Engineer: The target is PTS sugar transporter subunit IIA from Acholeplasmataceae, possibly just one domain of it.

Target sequence: MNIFKETHIYLDLAIENKQALFNFIGDELKKLGRVTESKDFVRALNKRESEISTGIGDGLAIPHALDTSVLFPTVLYMRLKEPIAYEALDQKPVQEIFSIAMPNSYQKEHLEILSKIANLYLDDATKEALQAANTASKVYQLLSKTLK

Starting minibinder: GVLEQAEELKRQGATSLEVLRFLVAASVDFEGALISAQNEGKKVDAAEAREKLKISLYAKVENLAEYRREKAAQ

Modelled complex:
């Protein structure tokens, strides 16, 4: 099962705030056939976010949830046209988003992919190459081995 | 909490990348704790989980020099 595909990549998104971002994620996952209902996954994202912010730092957020609404493990990559306020752990606005959607039985895989994404962002060369990539094809080439 | 500890790292001269590395590690630890509690049928105690996260970050702050040596060895 392909957790990450070129069609999971969204560049230059105009998103107004964190709730609009979550709604976009739910809607896109529904359009891709990855969740049963957009609003159910959005509820799961908000529940997870209420525990502690998923804004990791340095402009990165990883909104994620395990939920019964998720049919297939999925990662999305989104880059915003303008940064948004997110209440991130370092209090900086967020402009890059990886979102992780997992069925409830995928707890181990969830932790593994969360760790891979978070550590990938700590590699300056990869981070700079990703931020300079202007097409979904280029972003996919940079990320596909990590997210396979 | 976690924000206060990240600011303490900056006061001790940690780079933005070092602070981010600590925040990443803390976030992954927190996610593991949430999943563990759920699997045991326990209600997540947010205050307890945040305290464990704070303790993990404090340990990294106290050993900034060791952290830098470990990073260099990777």

Where does it sit?

Analyst: Its second helix lies across the target's helical R48, E51 and Q107 to L122, reaching strand residue H64 and loops around I56 and L89. All structures and binding effects here are computed, not measured.

Engineer: The first trial puts V44T and D45E in the binder's third helix. V44 grazes target E51, and D45 has no stable partner.

Analyst: The pair is expected to hurt. The variant has no reliable placement, which these sparse contacts don't explain.

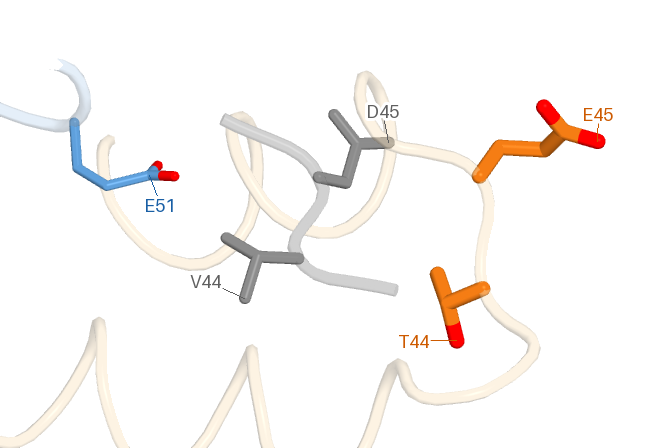
V44T and D45E overlaid on the earlier pose near target E51, with old side chains gray, new ones orange and target residues blue. The close-ups each come from a single predicted structure, whose polar contacts are dashed; the text follows the consensus of the predictions, so the two can differ.

Engineer: What about F30W and L34N in the second helix? Both original residues rest against target R48 and E51, and F30 also meets I52.

Analyst: The modelled interface deteriorates, leaving the docking uncertain. Tryptophan may crowd the patch, or asparagine may cover it poorly.

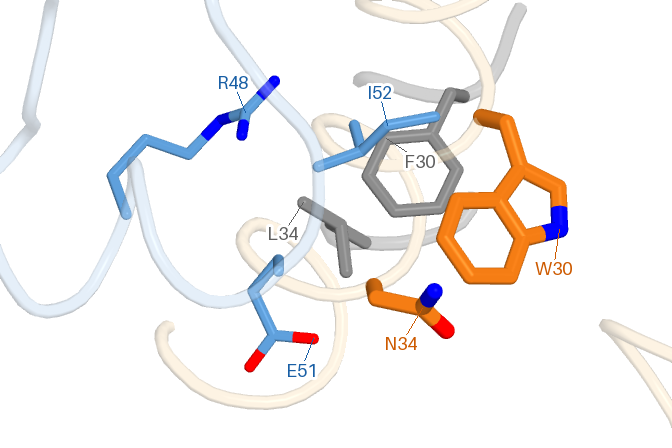
F30W and L34N overlaid on the earlier pose, with target R48, E51 and I52.

Engineer: Next come L17R and E31R. L17 touches target L122. E31 forms a salt bridge with target R48, hydrogen bonds to H64 and H110, and lies against L111 and L114.

Analyst: This is predicted to bind worse, with no dependable pose. Placing a positive charge beside target R48 is a plausible cause, though not an isolated one.

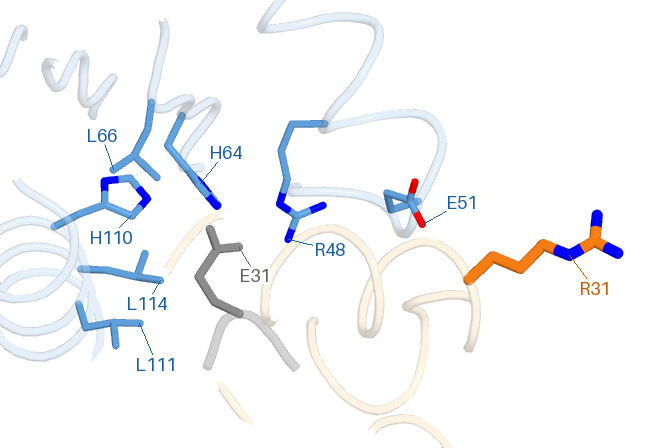
E31R overlaid on the earlier pose, with target R48, H64 and H110.

Engineer: And E31L with I35M? That replaces the same glutamate and an isoleucine touching target Q107 and L111.

Analyst: Together they are predicted to impair binding, and the placement is unresolved. Leucine could suit the target's nearby leucines, but cannot supply the salt bridge or hydrogen bonds.

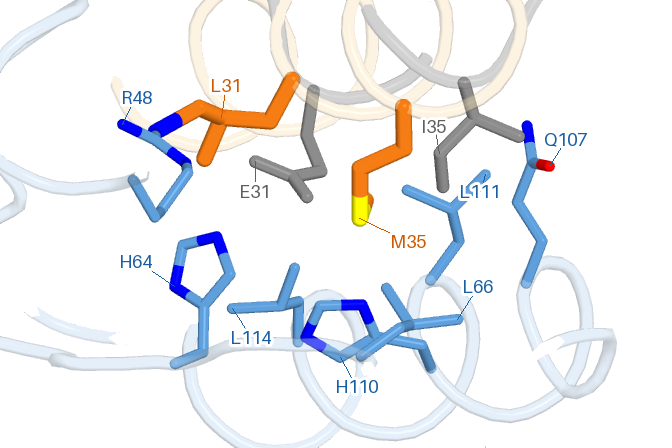
E31L and I35M with target R48, H64, Q107 and L111.

Engineer: Take F30T and E31N, replacing the neighbors that both contact target R48.

Analyst: The incumbent is predicted to bind better than this variant, whose pose is doubtful. Asparagine can hydrogen bond but lacks charge and reach, while threonine offers less surface than phenylalanine.

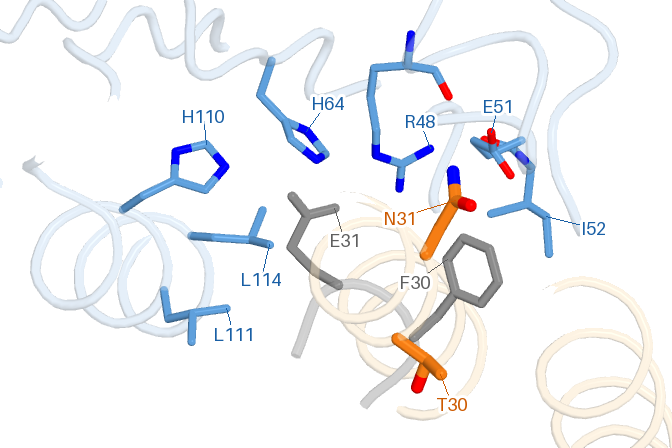
F30T and E31N overlaid on the earlier pose, with target R48, I52 and H64.

Engineer: How about S27V with F30L? S27 brushes target I56 and L89, close to F30's patch at I52.

Analyst: These are expected to hurt, and no trustworthy pose emerges. Leucine may not replace the ring's broad face, or branched valine may fit the helix badly.

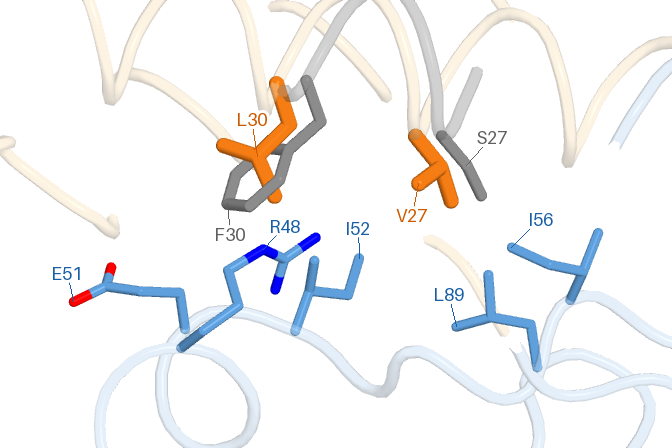
S27V and F30L with target R48, I52, I56 and L89.

Engineer: Then I35V and N39S. Both original residues meet target Q107, N39 through a hydrogen bond.

Analyst: The modelled interface deteriorates and the binder's position is unclear. Both side chains get shorter, so they may fall short of Q107.

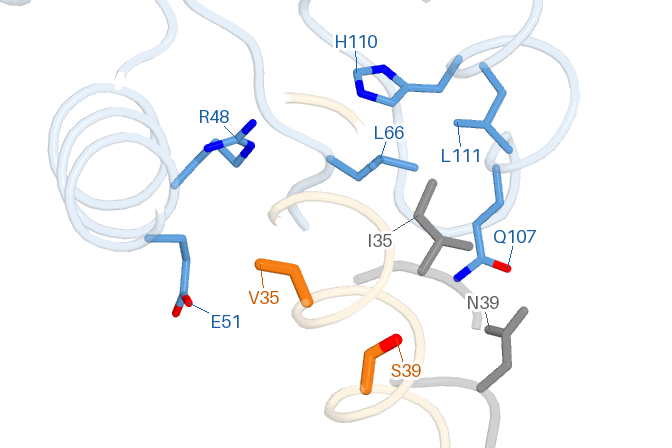
I35V and N39S overlaid on the earlier pose, with target Q107 and L111.

Engineer: V24 sits against target A118 and L122, and V28 against S115. What do V24F and V28T do?

Analyst: They are predicted to impair binding, with no settled arrangement. A ring may be too large against that target helix, and threonine adds polarity that may go unsatisfied.

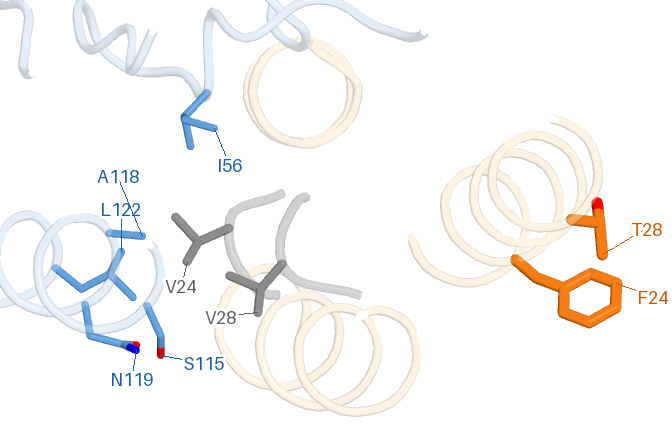
V24F and V28T overlaid on the earlier pose, with target S115, A118 and L122.

Engineer: Suppose F30I and E31I replace the pair beside target R48.

Analyst: That variant is predicted to bind worse, again without a credible pose. Every loss of the glutamate has fared poorly, suggesting its polar network matters, although a second substitution always accompanies it.

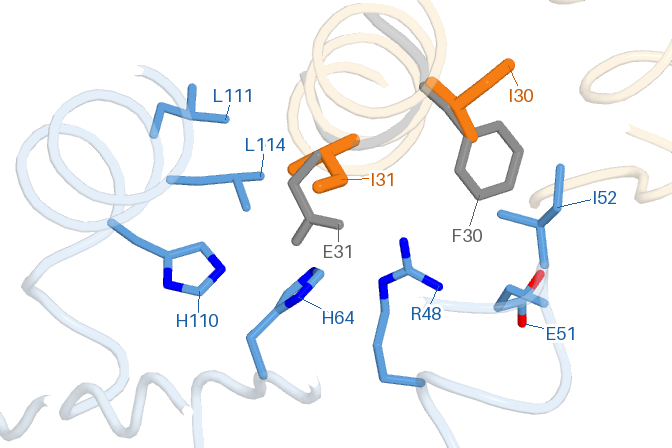
F30I and E31I overlaid on the earlier pose, with target R48, H64 and H110.

Engineer: Now A6V with L17R. A6, in the first helix, has no lasting target contact, while L17 touches target L122.

Analyst: The modelled interface improves, making this the incumbent. R17 still touches target L122, hydrogen bonds to its backbone and forms a salt bridge with D124. V6 only skims target L89, and binder L20 loses target I56. Arginine's reach and charge probably supply the gain, which would implicate E31R in the earlier pairing.

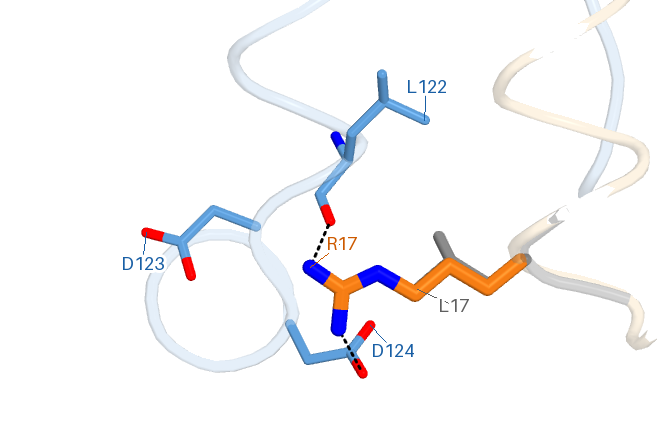
L17R with target L122, D123 and D124.

Engineer: From there, consider R21I and F30N. R21 leans on target L122, and F30 covers R48, E51 and I52.

Analyst: This is expected to hurt severely, and the docking becomes unreliable. Losing either the long arginine or the aromatic cover could be responsible.

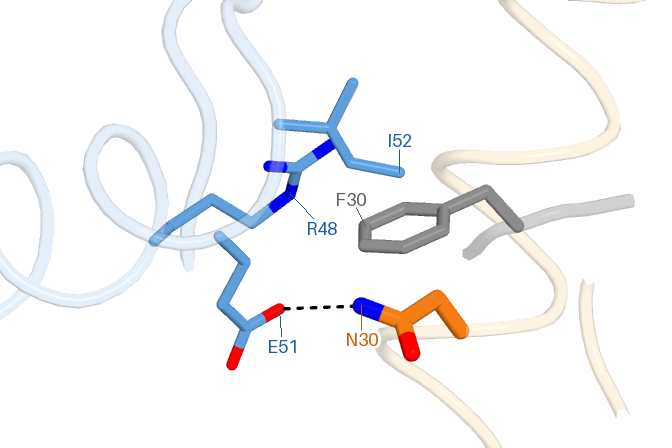
F30N with target R48, E51 and I52.

Engineer: What of G32A and I35F? G32 lightly touches target L111, and I35 meets both L111 and Q107.

Analyst: The pair is predicted to impair binding and yields no convincing pose. Both add bulk where the helices may have little room.

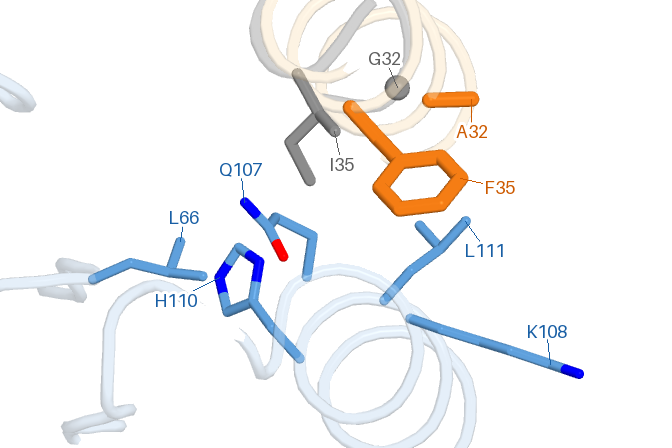
G32A and I35F with target Q107 and L111.

Engineer: K60Y and Y67R change third-helix residues that have no regular target partners.

Analyst: Predicted binding is essentially unchanged, so the incumbent stays. Neither new side chain engages the target, which probably explains it. Elsewhere, binder L23 gains target D90 and binder L53 loses I52.

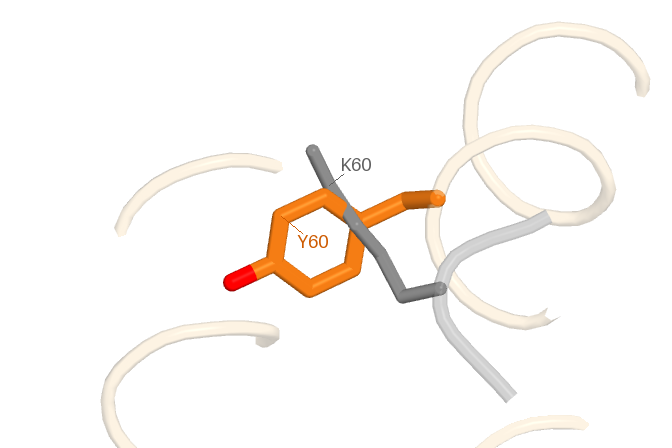
K60Y, with no target residue close enough to draw.

Engineer: And V6W with L20Y? V6 grazes target L89, while L20 lies on G57, D58 and L122.

Analyst: The modelled interface deteriorates. Yet W6 reaches target D90, and Y20 adds I56, Y121 and a hydrogen bond to the backbone of A118. Binder R17 loses its bond to the L122 backbone, so the added bulk may displace a more useful contact.

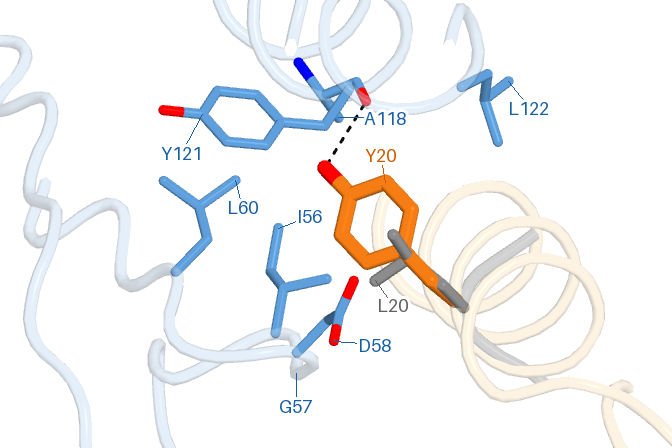
L20Y with target I56, A118, Y121 and L122.

Engineer: L20S and N39Q alter that same leucine and the asparagine bonded to target Q107.

Analyst: The result is predicted to bind worse, with an uncertain placement. Serine gives up nonpolar surface, and the longer glutamine may misalign the hydrogen bond.

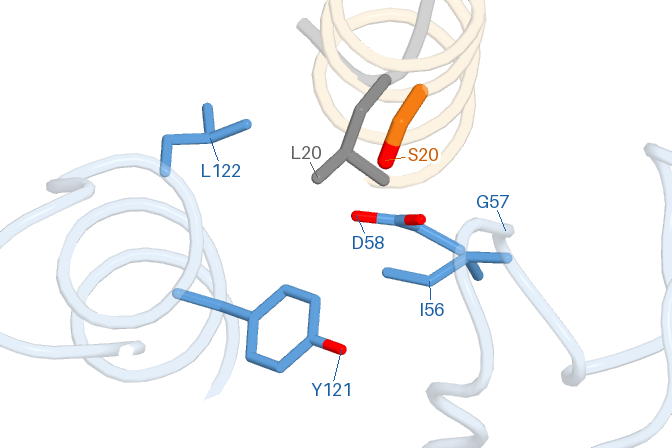
L20S with target G57, D58 and L122.

Engineer: What happens with L57Y and K60Y? Neither original third-helix residue holds a steady target contact.

Analyst: This is predicted to bind far better and becomes the incumbent. The pose shifts. Y57 hydrogen bonds to target R48 and nestles against I52, I56 and L89, while Y60 meets I56 and L122. Binder R21 gains a hydrogen bond to target N119, and G32's backbone gains one to Q107, as some first-helix contacts disappear.

Tyrosine suits nonpolar patches with polar edges. Since K60Y made no difference alongside Y67R, Y57 may drive the shift that brings Y60 into play, but L57Y is never tested alone.

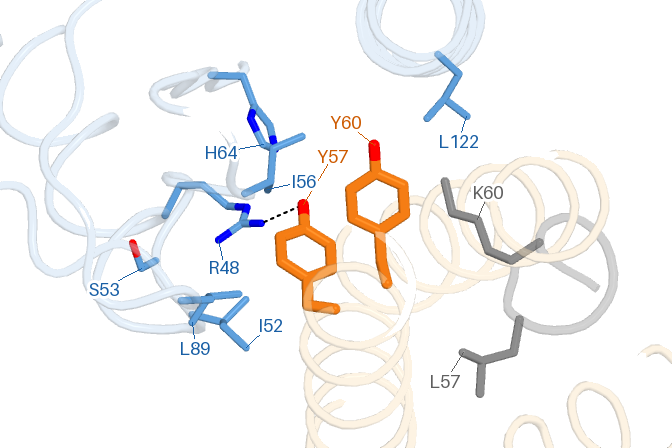
L57Y and K60Y with target R48, I52, I56, L89 and L122, the old binder overlaid on the new pose.

Engineer: Then L53K and L64A. In this pose L53 touches target I52, and L64 rests on G57 and D58.

Analyst: They are expected to hurt. K53 forms a salt bridge with target E51 but sits near the positive R48, and A64 loses contact. The new hydrogen bonds from binder R21 and G32 also vanish. Repulsion and lost packing probably outweigh the added bridge.

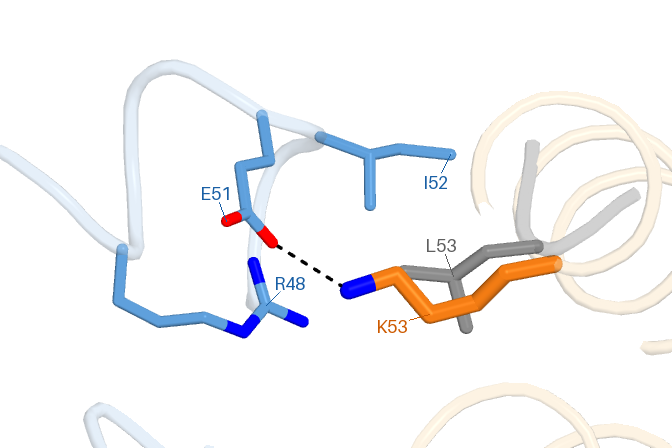
L53K with target R48, E51 and I52.

Engineer: Which design is best overall?

Analyst: The one carrying A6V, L17R, L57Y and K60Y. It is predicted to bind far better than the start, with a confidently modelled interface.

Final sequence: GVLEQVEELKRQGATSREVLRFLVAASVDFEGALISAQNEGKKVDAAEAREKLKISYYAYVENLAEYRREKAAQ

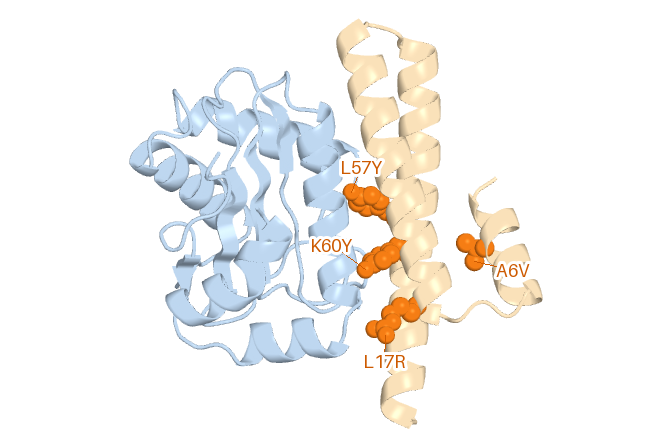
The final complex, with the target pale blue, the binder pale orange and side chains differing from the start as orange spheres.

Engineer: So what does this target want from a binder?

Analyst: The predictions favor glutamate at binder position 31, pairing with target R48 and H64, and arginine at 17, reaching the backbone of L122. They favor moderate nonpolar side chains along the second helix, as in L20, V24, V28 and I35, with glycine at 32 and R21 bonding to target N119.

On the third helix, they favor tyrosines at 57 and 60 over the target's I52, I56, L89 and L122, supported by leucines at 53 and 64. Binder R50 pairs with target E51, and R68 and K71 with the acidic edge around D124, though those positions are untested.

They disfavor removing the charge at 31, placing lysine near target R48, and crowding positions 20, 24, 32 or 35. Replacing F30 always fares poorly too, although it is not among the final contacts. Because every trial pairs substitutions, each preference for a single position remains an inference.